Interviewer: A phenylalanine sits in a loop between two helices of our target, the HTH-type transcriptional regulator ImmR from Oscillospiraceae. The starting design is a two-helix minibinder.

Target: MRIQEIRKSKGIKQKELAAKLGIAANTLSQYETGNREPDLETIKRIALVLEVTVDELLDAKTKAPTLTKKDERDIEKKLADILADLESGQDGLMFSGESIDPTTRELLADSLRNSMEMGKKLAKQKYTPKKYRKED

Starting binder: SKEKREEFLRELAEANRKYNQVLQNASERLIEEIERALKAGGPSEEEIEKRYKEFYNEVDEALENMVKIIKRLFKRFSS

A model of the two together, with the target as the first chain:
Amino acid sequence: MRIQEIRKSKGIKQKELAAKLGIAANTLSQYETGNREPDLETIKRIALVLEVTVDELLDAKTKAPTLTKKDERDIEKKLADILADLESGQDGLMFSGESIDPTTRELLADSLRNSMEMGKKLAKQKYTPKKYRKED
Amino acid sequence: SKEKREEFLRELAEANRKYNQVLQNASERLIEEIERALKAGGPSEEEIEKRYKEFYNEVDEALENMVKIIKRLFKRFSS
């Protein structure tokens, strides 16, 4: 099981991942060393937090799919459309009668971008037909 | 307000977790359906492509639902 390898490749500290999973750092350490096996539900949660498939988490030979430059352009275009839709709403993007601050708007945009990136990564896994599995 | 901003960001993170869970579940269903078809003699490439199109549609629907949740969050915190 590739928990430690994937965590390190994403730059996530062990204590940070344990906190996101709601478990003790020692428990996560035991999962990473193989001294304790997580149940299926815990495996699914780890995969979700690490933004990988369960198969990628369990299979050392499977590489995480990468996004092409076209994928990145499609995401940014969709993000711009979503943000415009949100800003054209009844009151726009407002907190307590004031426009959303730039920092909070940026965090919202990052959250949406990450969500769309996960969607594209999941679409490229395991059984993707050859003609859809291209790197630019 | 600082408290409202922090609550909004916490609710946004929860909506994102919900979206990710929906996608993970849809991905697992896609894999399970293809594996079942492989055991039954193997689906054609066209059948796999059709299932991937359906998966893409589910991803789009989940994103639209997340946007609706975010719109509701802004309504709660706009005043």

Designer: That is the target's F95, which the binder's R5, F8 and F77 lie against. Every structure and binding outcome here is computed, not measured.

Interviewer: What does F74Y do to the binder's second helix?

Designer: Predicted affinity is far lower. F74 nestles among the target's L93, I100 and L108, whereas the variant has no reliable pose. This greasy pocket probably cannot accommodate the added hydroxyl.

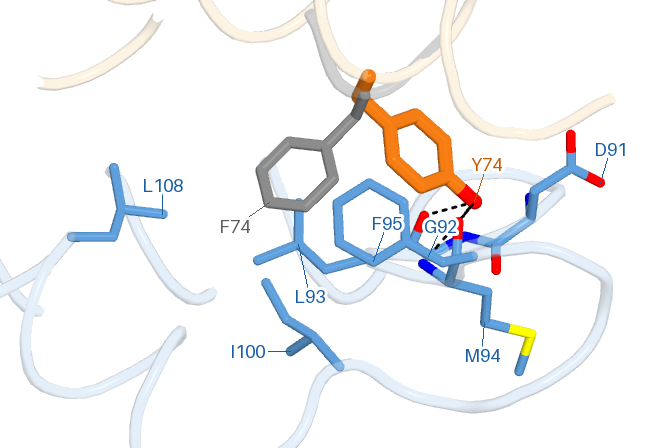
F74Y near the target's L93, I100 and L108, with the old side chain gray, the new one orange and target residues blue. Here and below, any dashes link polar atoms that lie close in one sampled model; the description keeps to bonds found in a majority of the models.

Interviewer: And E35A/E49V/Y52Q?

Designer: The set is predicted to be harmful. Y52 rests on the target's Y127 and hydrogen-bonds to the backbone there and at Q125; glutamine bonds to A123's backbone instead. V49 reaches the target's Y132 and A35 grazes L40, perhaps too little to replace the ring.

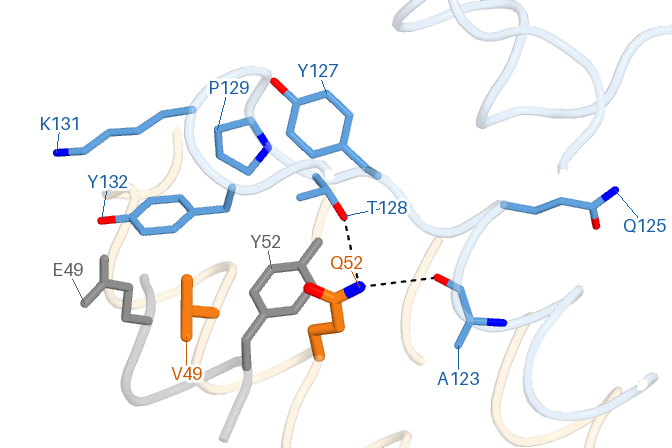
Y52Q and E49V with the target's A123, Y127 and Y132.

Interviewer: What about F8T/K71Y/F77T?

Designer: The calculation strongly disfavors it, and no dependable pose emerges. Two rings covering the target's F95 go, along with K71's salt bridge to the target's D85. Any of those losses could matter.

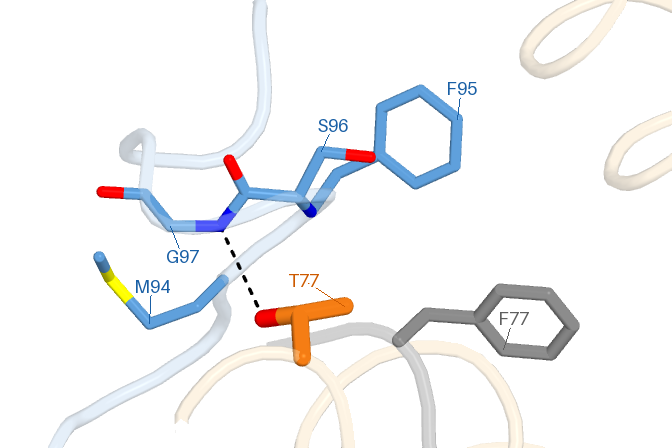
F77T beside the target's F95 and S96.

Interviewer: S78N, near the binder's end?

Designer: Predicted affinity is higher. Serine holds the target's S96 and G97 through backbone hydrogen bonds. Asparagine bonds to the backbone of D91 and G97 and lies against D91 and M94, so its amide seems to suit this loop. This becomes the parent, the design that subsequent swaps build on.

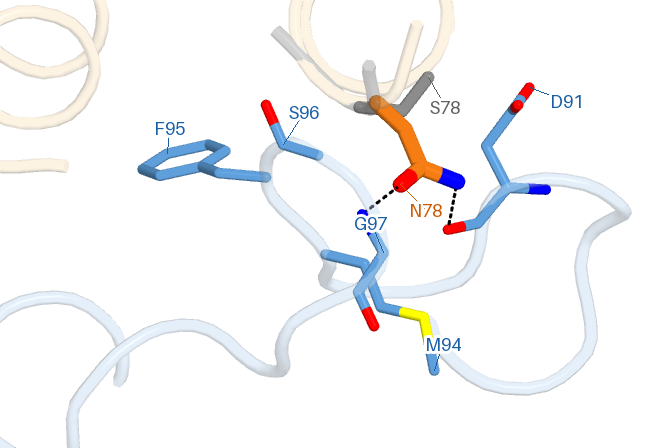
S78N with the target's D91, M94 and G97.

Interviewer: How does L38I/F77M/N78Y fare?

Designer: It is computed to be very unfavorable. M77 loses the hold on the target's F95 and S96, and Y78 merely brushes F95 and D101. I38 keeps touching the target's Y127, so the loosened loop is the likelier cause.

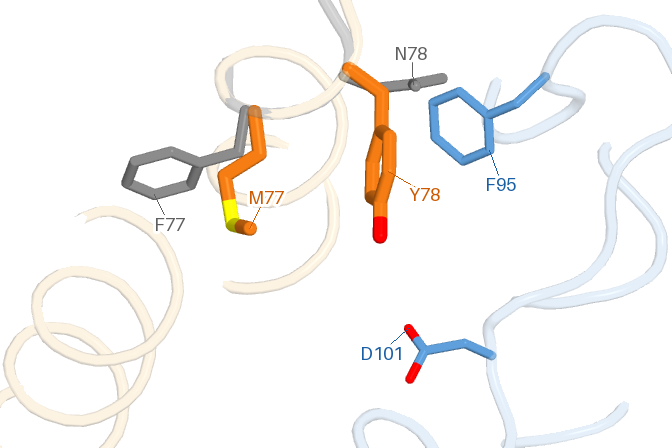
N78Y and F77M near the target's F95 and D101, with the old binder laid onto the new pose.

Interviewer: And L12N/Y52E/F74Y?

Designer: Predicted affinity is much lower, with no trustworthy pose. F74Y is already costly alone. The other swaps put polar groups where L12 meets the target's L108 and Y52 spans its Y127 to Y132 stretch.

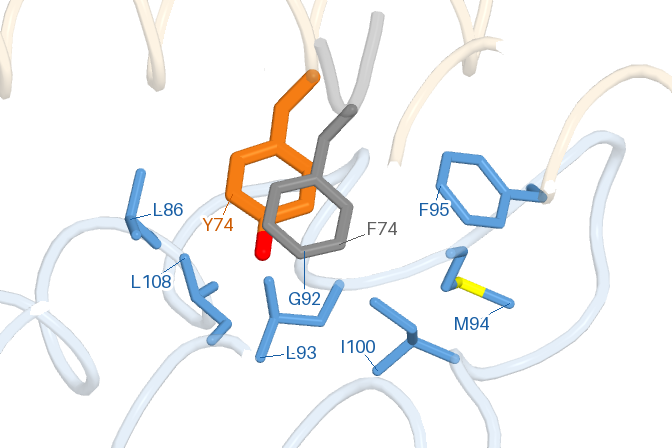
F74Y among the target's L93, F95, I100 and L108.

Interviewer: L38I by itself?

Designer: It is predicted to be neutral. Either side chain leans on the target's Y127, and the parent stays. That supports blaming positions 77 and 78 in the earlier combination.

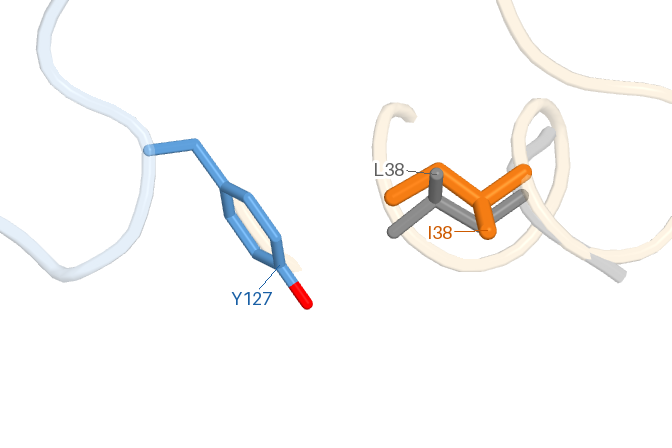
L38I beside the target's Y127.

Interviewer: What happens with I34V/E49K/L63R?

Designer: They are predicted to be highly deleterious. L63 sits against the target's I82 and M116. Arginine keeps those neighbors but brings positive charge near the target's K78, a plausible penalty. K49 also loses the target's P129, while V34 retains Y127.

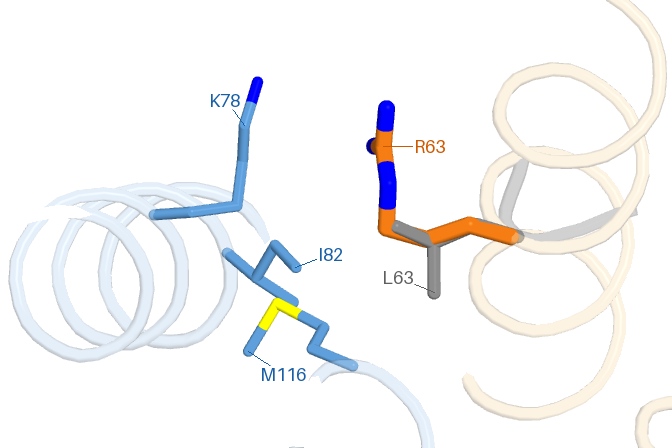
L63R with the target's K78, I82 and M116, with the old binder laid onto the new pose.

Interviewer: And L38K/Y56L/F74V?

Designer: The calculation disfavors the variant. Of F74's target partners, valine keeps only L93, probably leaving the pocket underfilled. L56 also gives up the target's A123, though K38 still reaches Y127.

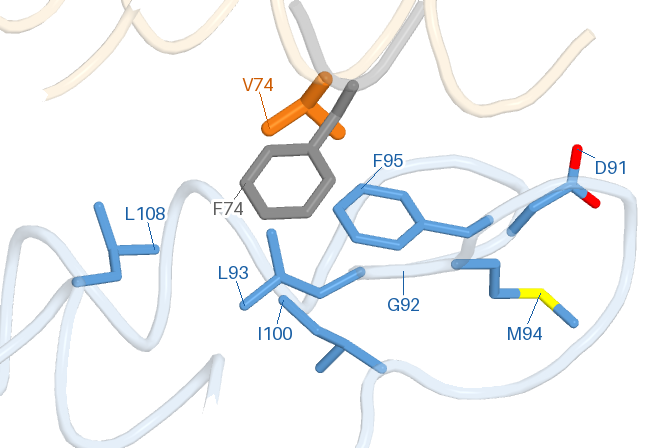
F74V with the target's L93, F95, I100 and L108.

Interviewer: L12P/I34S/L38K, all in the first helix?

Designer: Predicted affinity falls sharply, and no convincing pose remains. Proline may break the helix where L12 meets the target's L108 and S111, while serine removes much of I34's nonpolar surface against the target's Y127.

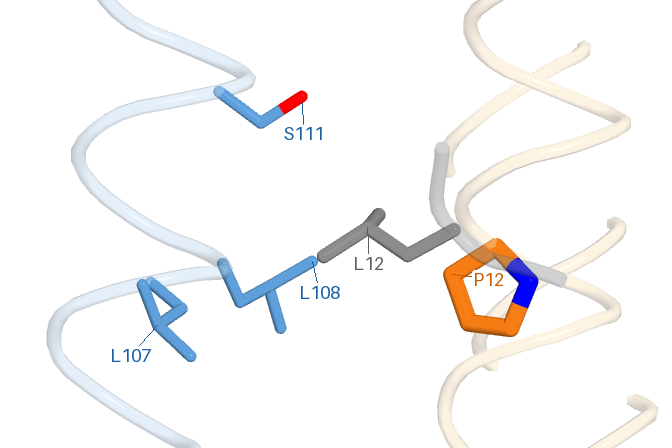
L12P near the target's L107, L108 and S111.

Interviewer: What about E28P?

Designer: It is computed to be unfavorable. In the parent, E28 only skims the target's K44, and proline has no lasting contact. A distorted helix seems the better explanation, especially as the binder's Y52 also loses the target's Y132.

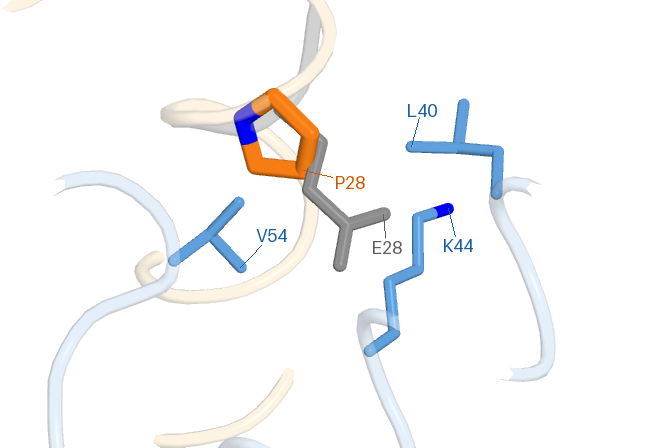
E28P near the target's L40, K44 and V54, with the old binder laid onto the new pose.

Interviewer: And R17F/L23N/N78Y?

Designer: This is predicted to be very harmful, with no credible pose. R17 has no stable target partner, but L23 covers the target's M118 and L122, and N78 bonds to the loop. Losing either could be responsible.

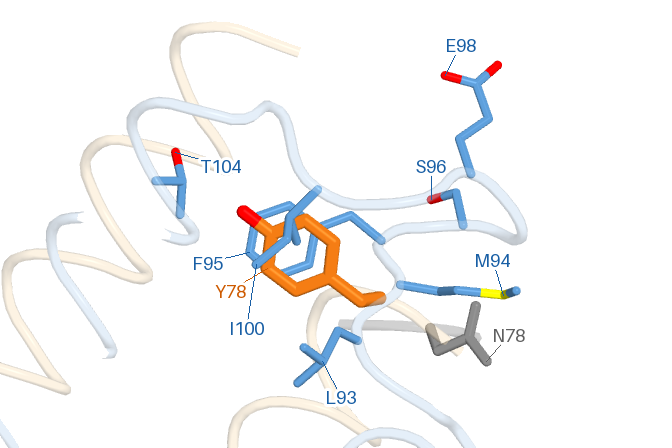
N78Y near the target's M94, F95 and S96, with the variant laid onto the parent's pose.

Interviewer: N78Q?

Designer: Predicted affinity is far lower. Glutamine retains only a backbone-to-backbone bond with the target's G97, losing D91 and M94, and the binder's K75 leaves D91 too. One extra methylene apparently misplaces the amide.

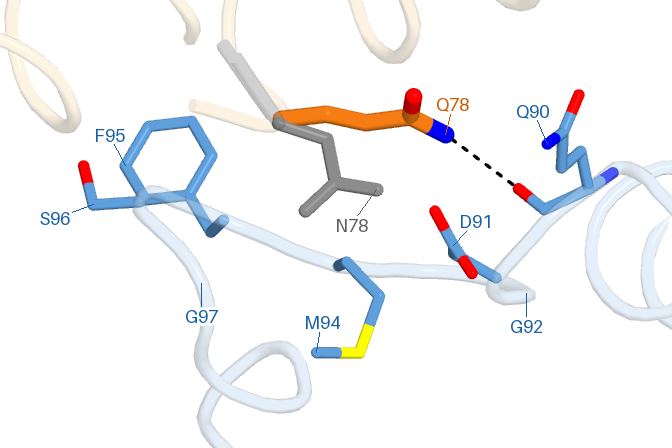
N78Q with the target's D91, M94 and G97.

Interviewer: How about S27H/E35D/L38F?

Designer: The calculation favors it, making it the parent. H27 keeps the target's L122 and trades serine's bond to Q125 for contact with D55. F38 shifts from the target's Y127 to P129 and Y132, while D35 loosens glutamate's hold on Y127. The larger rings may fill space better, but no swap is isolated.

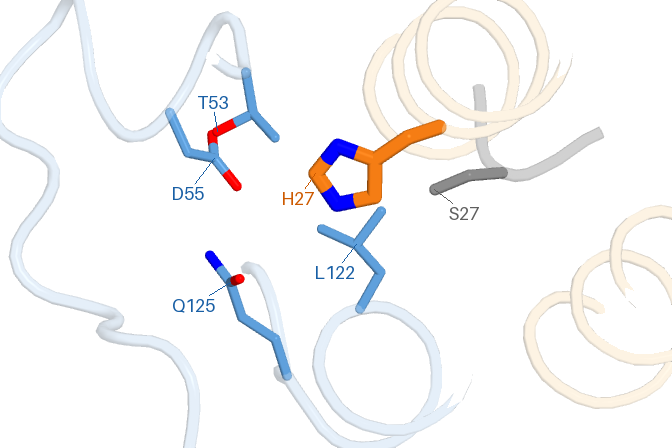
S27H with the target's D55, L122 and Q125.

Interviewer: And N16K/N20E/F77L?

Designer: Together they are predicted to be beneficial, and all carry forward. N16 hydrogen-bonds to the target's S111 and S115; the longer lysine lies along S111 and bonds to N114. E20 stays on the target's M118, and L77 preserves the F95 contact and S96 backbone bond. The binder's R5 gains a bond to the target's T104. Credit cannot be divided.

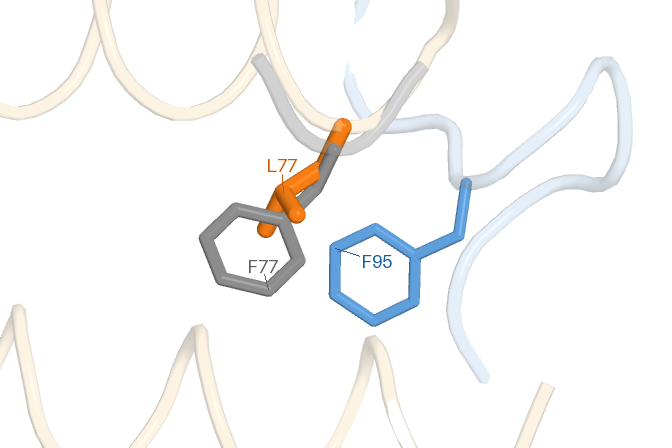
F77L beside the target's F95.

Interviewer: I31M?

Designer: Predicted affinity is about unchanged, so the parent stands. Methionine keeps the target's Y127 but loses L40, perhaps offset by the binder's H27 bonding to the target's Q125.

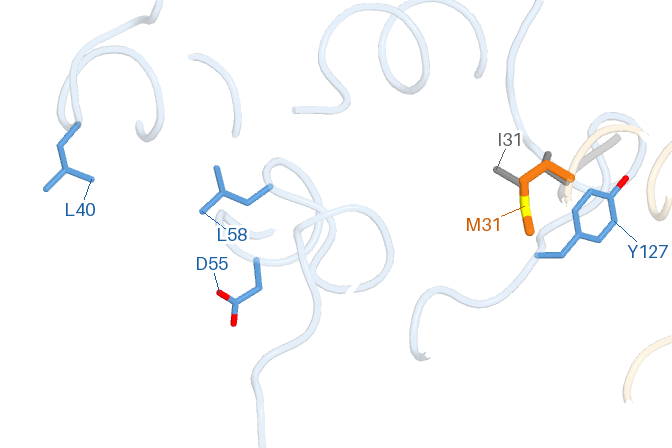
I31M with the target's L40 and Y127.

Interviewer: What of D60E/M66H/K71R?

Designer: The set is predicted to be harmless, without improving on the parent. E60 turns a faint contact with the target's K78 into a salt bridge, R71 preserves the bridge to D85, and position 66 remains marginal. The contacts don't explain why the extra bridge brings no net gain.

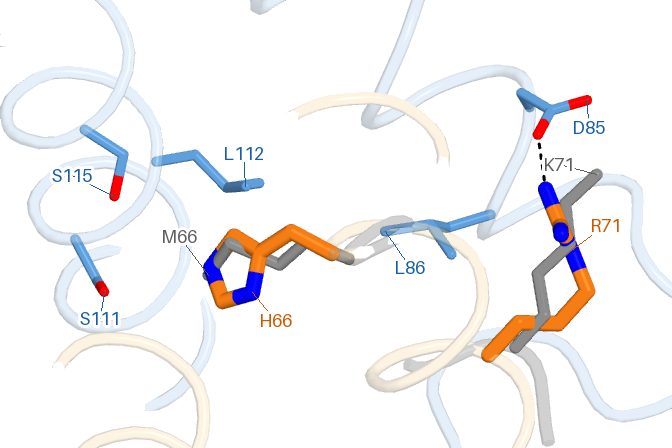
K71R and M66H with the target's D85, L86, L112 and S115.

Interviewer: Which design is best overall?

Designer: The one carrying N16K/N20E/S27H/E35D/L38F/F77L/S78N. Its predicted affinity is far higher than the start's, and its modelled interface is confident.

Final binder: SKEKREEFLRELAEAKRKYEQVLQNAHERLIEEIDRAFKAGGPSEEEIEKRYKEFYNEVDEALENMVKIIKRLFKRLNS

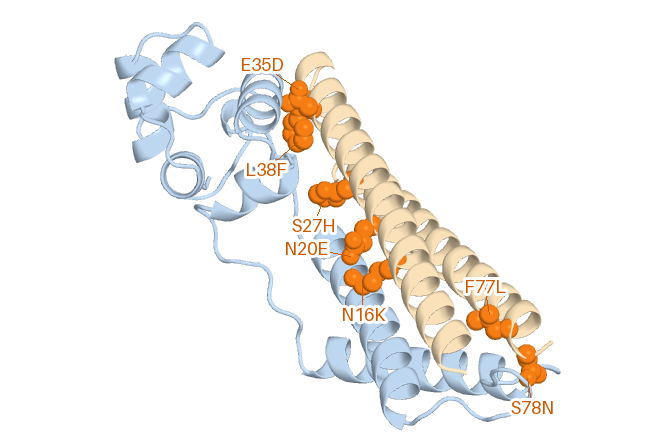
The final complex, target pale blue and binder pale orange, with side chains that differ from the start as orange spheres.

Interviewer: So what does this target want from a binder?

Designer: The predictions favor a close fit to the loop around the target's F95: phenylalanine at binder position 74 to fill the pocket, asparagine at 78 to bond to the backbone, and leucine or phenylalanine at 77.

Along the target's helices, they favor retaining the binder's nonpolar F8, L12, L23 and L63, plus lysine or arginine at 71 opposite the target's D85. Toward the target's Y127 and Y132, the best design uses the rings of Y52 and F38, with H27 facing the target's D55. That evidence comes largely from combined swaps.

They disfavor tyrosine at 74, glutamine at 78 and proline within the first helix. Less certainly, they warn against shrinking 74, tyrosine at 78, polar replacements for nonpolar contacts, and positive charge at 63 beside the target's K78.